# Side-chain swaps in a minibinder against a HEPN domain-containing protein

The target is a HEPN domain-containing protein.

Target sequence: MPTRADFQQLADVRAAEAAALIAAGLWDGAYYLAGYAVECALKACIAKMTVAEEFPDKERAYKAFTHDIEQLVKLAQLKDVRDDDAKADPEFRDNWNLVKGWAEDSRYARWTDLQARAILSAVTDPAHGVLPWIKRLW

Starting binder sequence: DAEAEREVDRILEALGGPQASDDLLTLIDEADRGAAFEPLPGADDQQARNILVYLRGLSAEERARVKAVAERRRREGRQ

A model of the two together, with the target as the first chain:
């Protein structure tokens, strides 16, 4: 089972790869990897909650086998703090609303440059991005 | 420049309708000021929010180029 540290590293790698794909004009891959970085970061938070800091047992892992960002936020017990922070920071709120639209079928869709650039910004913005926020908690 | 022209074309197509140029300039102003998203009458909220987040992700220099194109297009559309 991947560890908390494994997921932390994957989140960083996926975000860096998404940025590289933006530079190459590869919008579909960039969109997918930007959202996947958030998924990995939330899985690091879920792993943090275990005694060994490993991803949970098979039963809980079944529920976490999802690209549903809202389910992962709930499993990581981050919903209330995220919602409270979003009230205080409208740019963070808007970024999370965009990231919520990333779902398991995102890997099968075609995406525009606008959509890829928007989700990467929502994920990586240093002041209001979803990933820097999760990094303060993971 | 050619990149800013393509970006404005895509944004105007995504917004749609007779107010698209005005809506884009509103969203650029919101991005410049760090303002919260406000629904635009007649525009799809999810699409407009995506555009606002995109505009926030641009550098100030990039956003200024997009703004200049949008202002020109609005002036030309009024003639």
């Amino acid at each position: 089972m991947p560890t908390r540290a494994d997921f932390q590293q994957l989140a960083d790698v996926r975000a860096a790869e998404a940025a590289a794909l933006i530079a190459a004009g590869l919008w579909d891959g960039a969109y997918y990897l930007a959202g996947y970085a958030v998924e990995c970061a939330l899985k690091a938070c879920i792993a943090k909650m275990t005694v060994a800091e490993e991803f949970p047992d098979k039963e809980r892992a079944y529920k976490a086998f999802t690209h549903d960002i809202e389910q992962l936020v709930k499993l990581a017990q981050l919903k209330d703090v995220r919602d409270d922070d979003a009230k205080a920071d409208p740019e963070f709120r808007d970024n999370w609303n965009l990231v919520k639209g990333w779902a398991e079928d995102s890997r099968y869709a075609r995406w525009t440059d606008l959509q890829a650039r928007a989700i990467l910004s929502a994920v990586t913005d240093p002041a209001h991005g979803v990933l820097p926020w999760i990094k303060r908690l993971w | 420049d050619a990149e800013a022209e393509r970006e404005v074309d895509r944004i105007l197509e995504a917004l749609g309708g007779p107010q698209a140029s005005d809506d884009l300039l509103t969203l650029i102003d919101e991005a410049d000021r760090g303002a919260a998203f406000e629904p635009l009458p007649g525009a799809d909220d999810q699409q407009a929010r995506n555009i606002l987040v995109y505009l926030r992700g641009l550098s100030a220099e990039e956003r200024a180029r997009v703004k200049a194109v949008a202002e020109r297009r609005r002036r030309e559309g009024r003639q």

All structures and outcomes here are predictions from a model, untested by experiment.

## Design 1: p.Ile51Leu and p.Tyr54Met

In binder helix 3, Ile51 and Tyr54 rest against target Leu114, and Tyr54 also meets target Arg117. For these swaps, the model expects binding to fall. No reliable bound arrangement emerges, so contacts cannot assign the blame. The starting sequence remains the parent, the best design so far and the basis for the next.

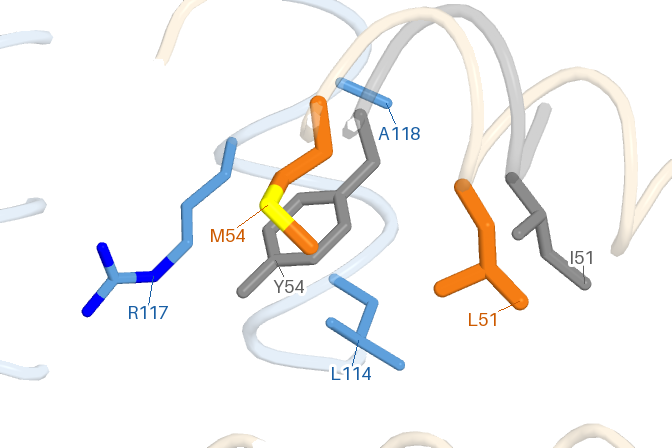
Swaps p.Ile51Leu and p.Tyr54Met, with old side chains gray, new ones orange, and target Leu114, Arg117 and Ala118 blue. The close-ups each come from a single predicted structure, whose polar contacts are dashed; a bond that most other predictions lack is treated as absent in the text.

## Design 2: p.Asn50Asp

Binder Asn50, in helix 3, only grazes target Leu98, Leu114 and Ala118. With aspartate, the design likely ranks above the parent as a binder. The new, charged side chain makes the same faint contacts, which leave the gain unexplained. The swap is kept.

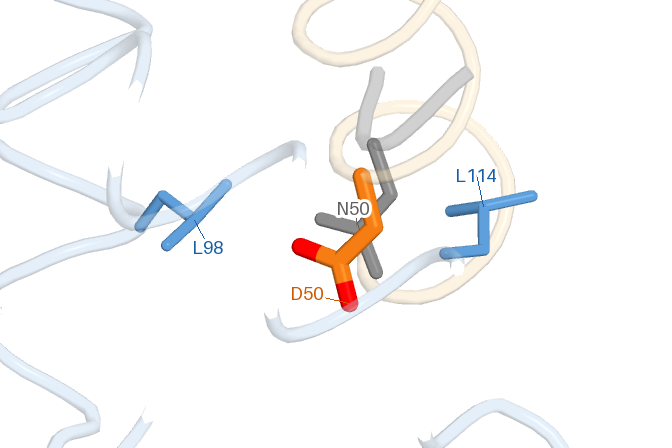
Swap p.Asn50Asp beside target Leu98 and Leu114.

## Design 3: p.Ala14Leu and p.Asp50Phe

Ala14, in binder helix 1, lies against target Trp111, while binder Asp50 skims target Leu98, Leu114 and Ala118. Computationally, the binder carrying both swaps binds favorably compared with the parent.

Leu14 only brushes target Leu114, but Phe50 settles against target Tyr31, Leu98 and Gln115. An aromatic ring plausibly suits this largely nonpolar patch better than a carboxylate, although the pairing prevents crediting either swap alone. Both carry forward.

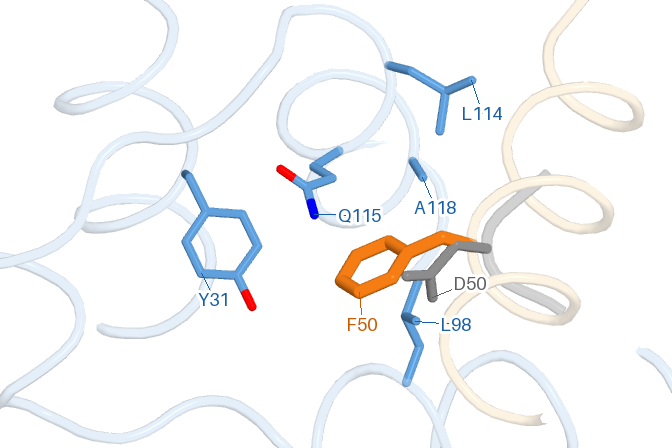
Swap p.Asp50Phe among target Tyr31, Leu98 and Gln115.

## Design 4: p.Ile51Val

Binder Ile51 contacts target Leu114. Once it is shortened to valine, the predicted interaction is strengthened. Val51 keeps that contact, while binder Arg10 and Leu14 gain packing against target Asp113 and Leu114, respectively. Binder Gln46 adds a hydrogen bond to the target's Leu98 backbone, though binder Arg56 loses its salt bridge to target Glu91. The smaller side chain may let helix 1 sit closer. This design becomes the parent.

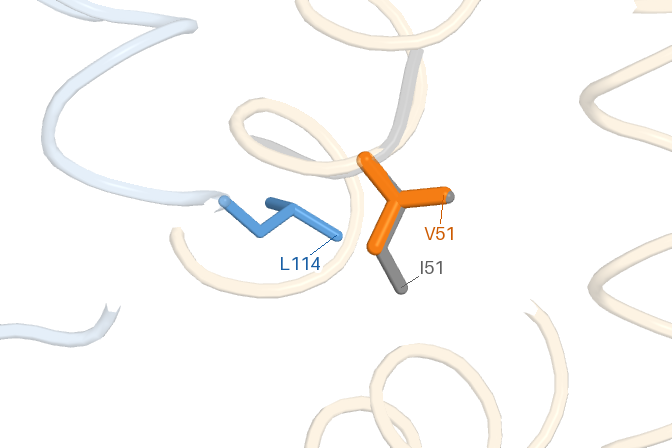
Swap p.Ile51Val beside target Leu114.

## Design 5: p.Arg56His

Arg56, in binder helix 3, lies along target Glu91 and Asp94, forming a salt bridge with the latter. The histidine variant is predicted to engage the target far less strongly than the parent. His56 hydrogen-bonds to both acids, but the salt bridge disappears, and binder Ala36 leaves target Pro90. A rigid, mostly neutral ring may fit this acidic site poorly. Arg56 stays.

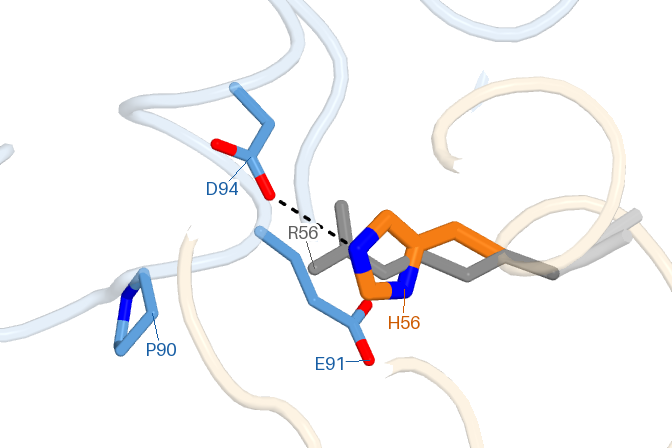
Swap p.Arg56His near target Pro90, Glu91 and Asp94.

## Design 6: p.Ile11Ala and p.Gly57Ser

In the binder, Ile11 of helix 1 leans on target Leu114, while Gly57 of helix 3 has no lasting target contact. For this pair, the model expects binding to rise. Ala11 and Ser57 scarcely reach target Leu114 and Ser121, respectively, but binder Arg10 now packs against Leu114. Trimming position 11 may make room, and replacing glycine may steady the helix. Both swaps join the parent.

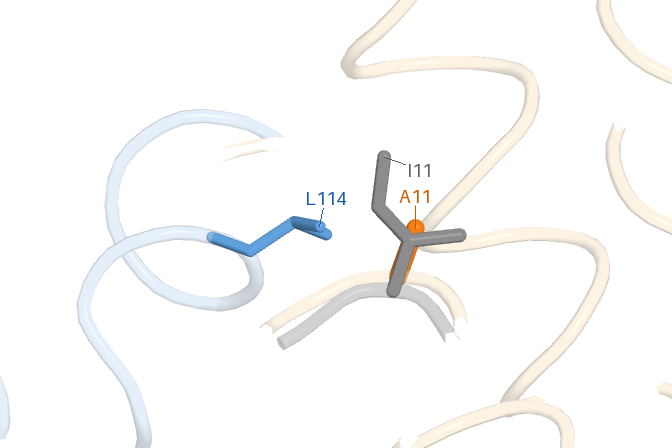
Swap p.Ile11Ala beside target Leu114.

## Design 7: p.Phe37Arg and p.Arg56Tyr

Binder loop residue Phe37 hydrogen-bonds through its backbone to target Asp94, the salt-bridge partner of binder Arg56. With both swaps, the binder likely ranks below the parent. Arg37 finds no steady partner, and Tyr56 trades the salt bridge for a hydrogen bond. Either a loosened loop or another ring at position 56 could be responsible. Neither is kept.

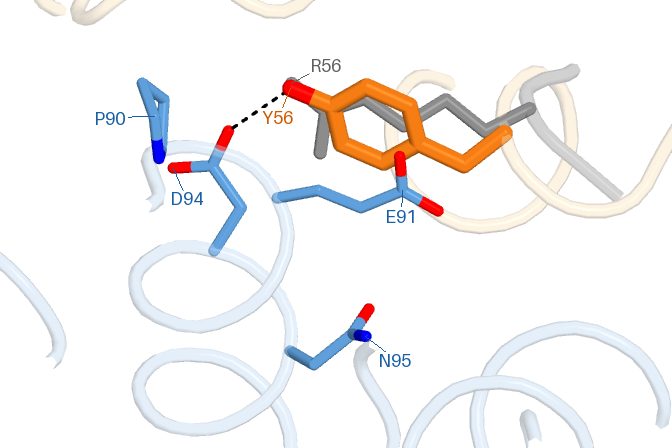
Swap p.Arg56Tyr near target Glu91 and Asp94.

## Design 8: p.Pro18Ser and p.Gln46Arg

Binder Pro18 occupies a loop without stable target contacts. Gln46, in binder helix 3, hydrogen-bonds to the target backbone at Asn97 and Leu98. Computationally, the double variant binds comparably to the parent. Ser18 remains unengaged, while Arg46 keeps the Leu98 bond, hydrogen-bonds to target Tyr31 and meets target Gly101. The exchange appears even, and the parent stands.

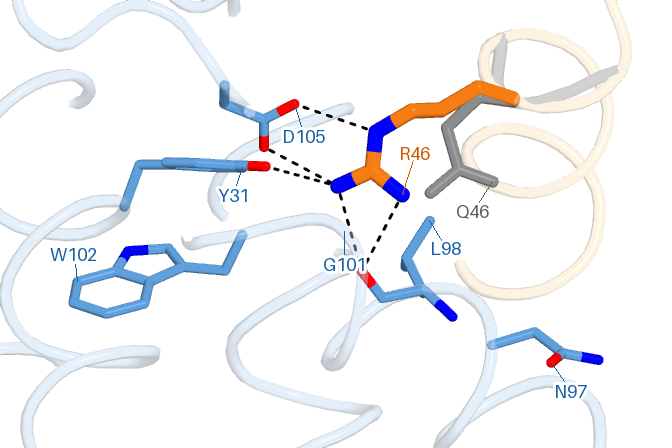
Swap p.Gln46Arg among target Tyr31, Asn97, Leu98 and Gly101.

## Design 9: p.Gln46Glu and p.Arg56Asn

Binder Gln46 holds the target backbone, and binder Arg56 pairs with target Asp94. Once both are swapped, the modelled interaction is roughly preserved. Glu46 loses its hold, and Asn56 touches only target Glu91, while binder Val53 gains contact with Asp94. Neither the backbone bonds nor the salt bridge therefore seems indispensable. The parent is unchanged.

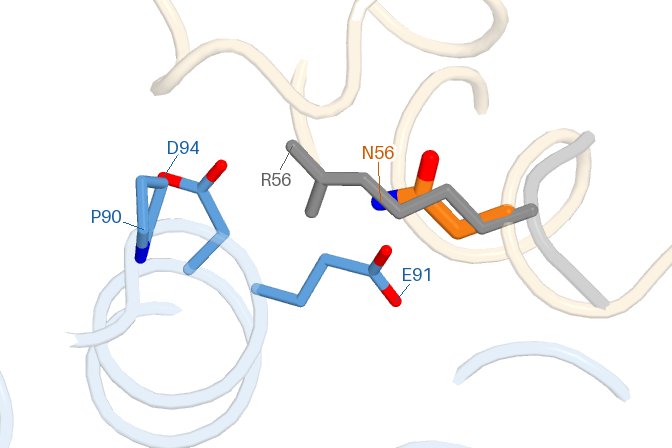
Swap p.Arg56Asn near target Pro90, Glu91 and Asp94.

## Design 10: p.Asp32Asn

Asp32, in binder helix 2, makes no persistent target contact. The asparagine variant is predicted to engage the target about as strongly as the parent. Asn32 also lacks a partner, so this charge probably matters little. The swap is not adopted.

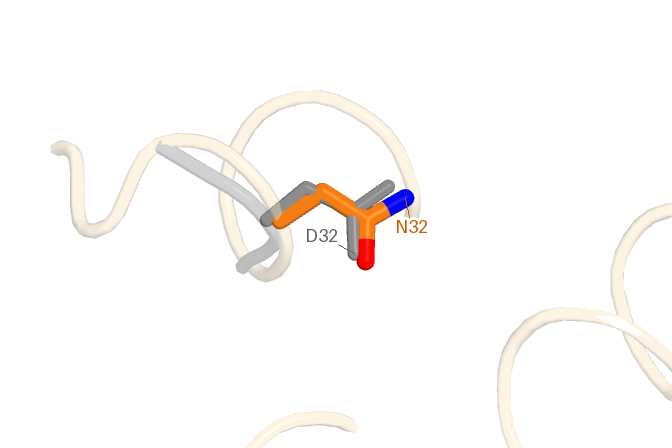
Swap p.Asp32Asn, with no target residue near enough to draw.

## Design 11: p.Arg49Phe

Arg49, in binder helix 3, lies across target Asn97 and Leu98. For phenylalanine, the model expects binding to fall sharply. Phe49 keeps both contacts and adds target Asp94, but binder Gln46 loses its bond to Asn97. A nonpolar ring probably suits the nearby acid less well than a flexible, positive side chain. Arg49 stays.

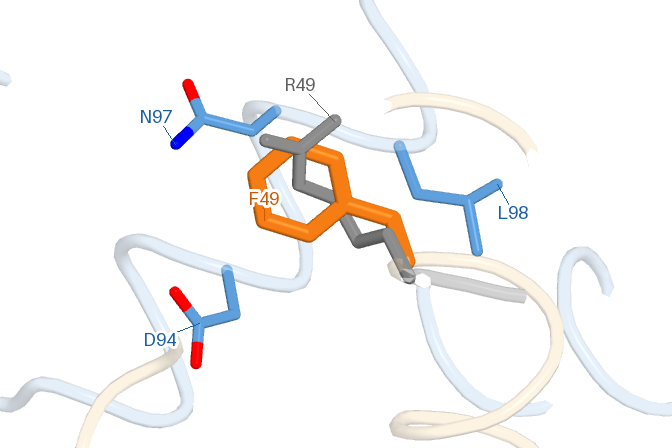
Swap p.Arg49Phe beside target Asp94, Asn97 and Leu98.

## Design 12: p.Leu14Tyr

Binder Leu14 now sits against target Leu114 and Gln115. With tyrosine, the binder likely ranks below the parent. Tyr14 retains both contacts and hydrogen-bonds to Gln115, yet binder Arg10 leaves target Leu114 and binder Gln46 leaves target Leu98. The larger ring may cost more elsewhere than its bond repays. Leu14 is retained.

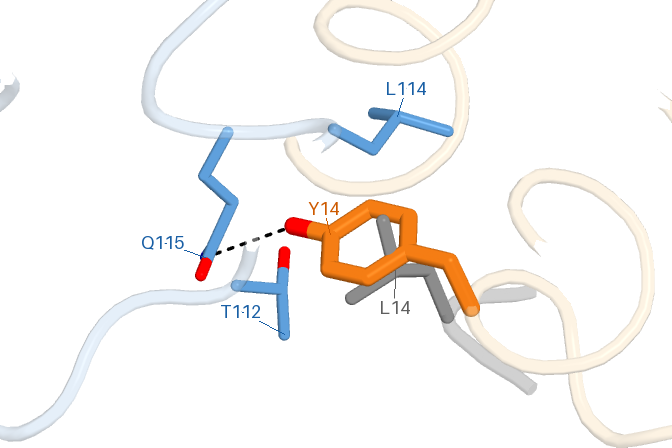
Swap p.Leu14Tyr near target Thr112, Leu114 and Gln115.

## Design 13: p.Arg49Ser and p.Val53Met

In binder helix 3, Arg49 covers target Asn97 and Leu98, and Val53 nestles among target Leu98, Ala118 and Ala122. Computationally, the binder carrying both swaps binds very unfavorably compared with the parent. Ser49 hardly reaches Leu98, while Met53 loses Ala122 and extends to target Asp94 and Asn95. Lost packing, crowding or both could explain the drop. The pair is discarded.

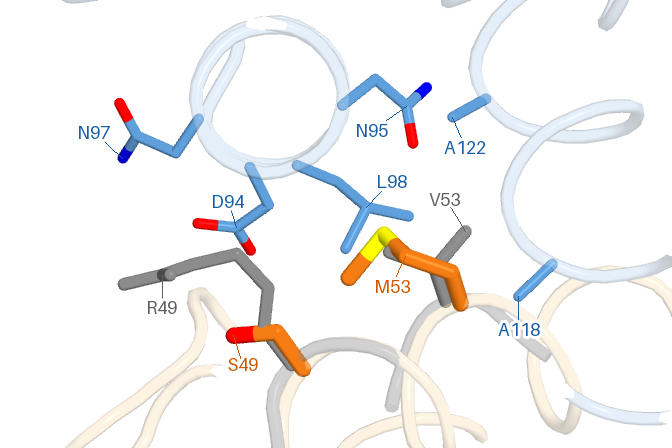
Swaps p.Arg49Ser and p.Val53Met among target Asp94, Asn97, Leu98 and Ala122.

## Design 14: p.Leu14Ala and p.Gln46Arg

Binder Leu14 touches target Leu114 and Gln115, and binder Gln46 bonds to the target backbone. Once both swaps are made, the predicted interaction stays near the parent's. Ala14 disengages, Arg46 again reaches target Tyr31, and binder Arg49 gains a salt bridge to target Asp94. Either these gains compensate or Leu14 contributes little. The parent stands.

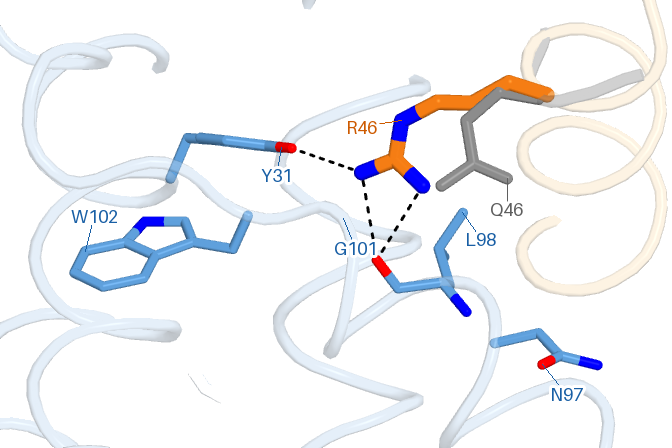
Swap p.Gln46Arg near target Tyr31, Leu98 and Gly101.

## Design 15: p.Ala36Phe and p.Tyr54Val

Binder loop residue Ala36 meets target Pro90, and binder Tyr54 covers target Leu114 and Arg117. This variant is expected to engage the target about as strongly as the parent. Both positions keep their partners, with Phe36 adding target Arg93 and Val54 adding target Ala118. A ring at position 54 thus seems optional, at least in this pairing. Neither swap carries forward.

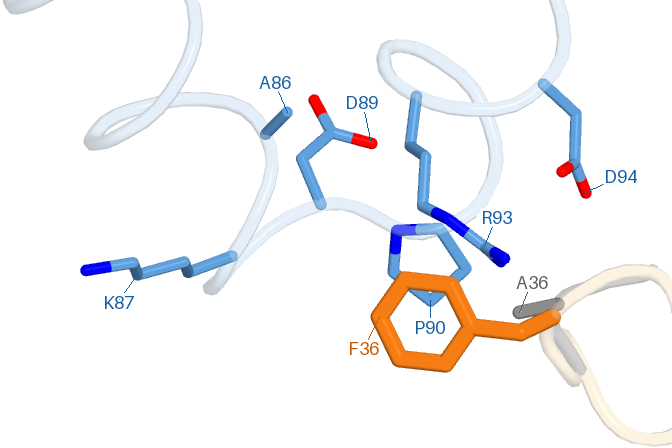
Swap p.Ala36Phe beside target Pro90 and Arg93.

## Design 16: p.Phe37Tyr

Binder Phe37 makes a backbone hydrogen bond to target Asp94. For tyrosine, the model expects binding to hold. The bond persists, presumably because an added ring hydroxyl leaves the backbone undisturbed. The parent keeps Phe37.

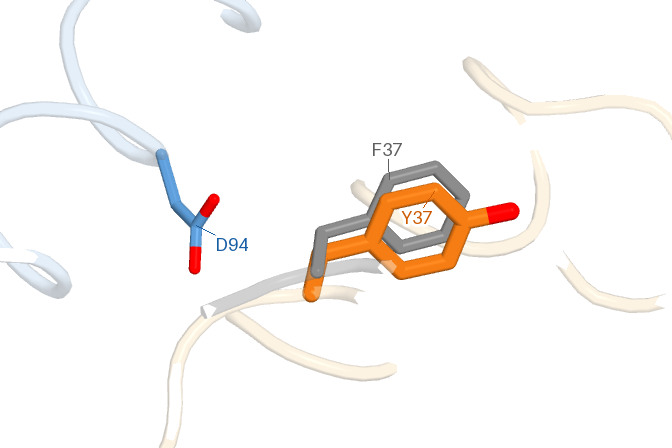
Swap p.Phe37Tyr beside target Asp94.

## Design 17: p.Val53His and p.Tyr54Ile

Binder Val53 contacts target Leu98, Ala118 and Ala122, and its neighbor Tyr54 contacts target Leu114 and Arg117. With both swaps, the binder likely ranks far below the parent. The model cannot place it reliably, so new contacts are unknown. Since position 54 tolerates valine in design 15, bulky, polar His53 is the likelier cause, though it is not tested alone. Both are dropped.

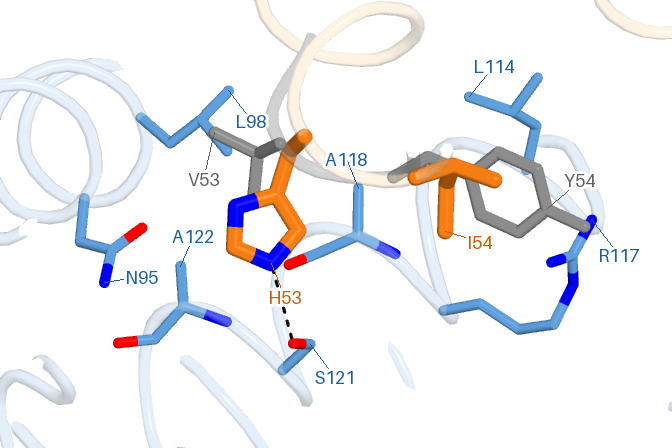
Swaps p.Val53His and p.Tyr54Ile with target Leu98, Leu114, Arg117, Ala118 and Ala122.

## Design 18: p.Phe37Trp and p.Gln46Met

Binder Phe37 bonds to target Asp94, and binder Gln46 to the backbone of target Asn97 and Leu98. Computationally, this design binds unfavorably compared with the parent. Trp37 merely brushes target Arg93 and Asp94, and Met46 grazes target Gly101. Tryptophan may displace the loop, and methionine lacks glutamine's hydrogen-bonding amide, but their effects cannot be separated. Neither is kept.

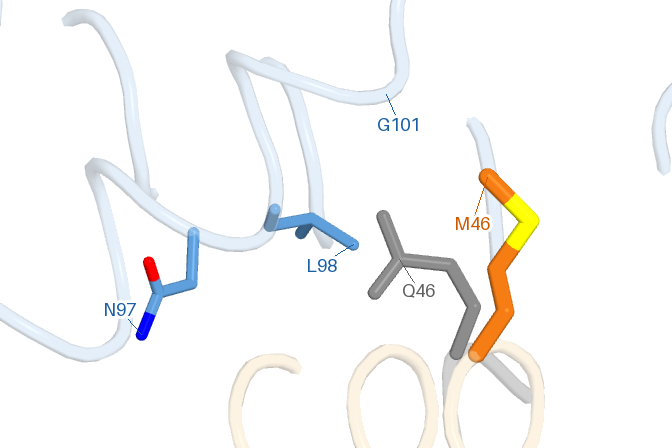
Swap p.Gln46Met near target Asn97, Leu98 and Gly101.

## What the target wants from a binder

Design 6 is the best overall, with a confidently modelled interface and far better predicted binding than the start. It carries p.Ile11Ala, p.Ala14Leu, p.Asn50Phe, p.Ile51Val and p.Gly57Ser.

Final binder sequence: DAEAEREVDRALELLGGPQASDDLLTLIDEADRGAAFEPLPGADDQQARFVLVYLRSLSAEERARVKAVAERRRREGRQ

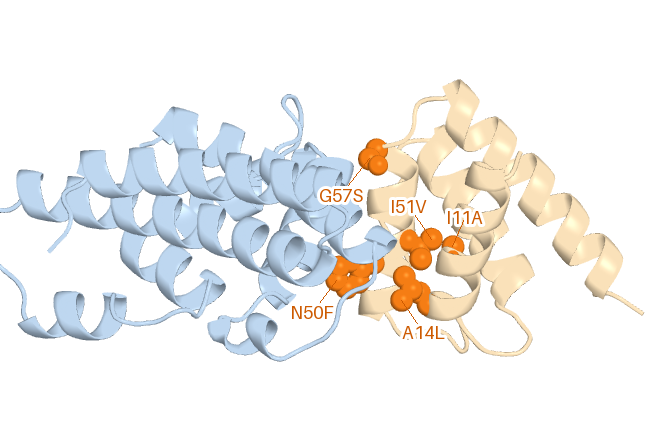
The final complex, with the target pale blue, the binder pale orange, and side chains that differ from the start as orange spheres.

The predictions favor a nonpolar center on binder helix 3: Phe50 against target Tyr31, Leu98, Trp111 and Gln115, compact valines at 51 and 53, and tyrosine or possibly valine at 54. Around it, they favor arginine at 49 and 56, near the target's acidic Glu91 and Asp94, and phenylalanine or tyrosine at loop position 37. On binder helix 1, Arg10 pairs with target Asp113, alongside a small residue at 11 and a modest aliphatic one at 14. Binder position 46 appears to accept several polar side chains.

The predictions disfavor p.Leu14Tyr and, more strongly, p.Arg49Phe and p.Arg56His, although each ring adds contacts or hydrogen bonds. On evidence from paired swaps, they also argue against enlarging binder Val53 or losing the loop's backbone bond to target Asp94.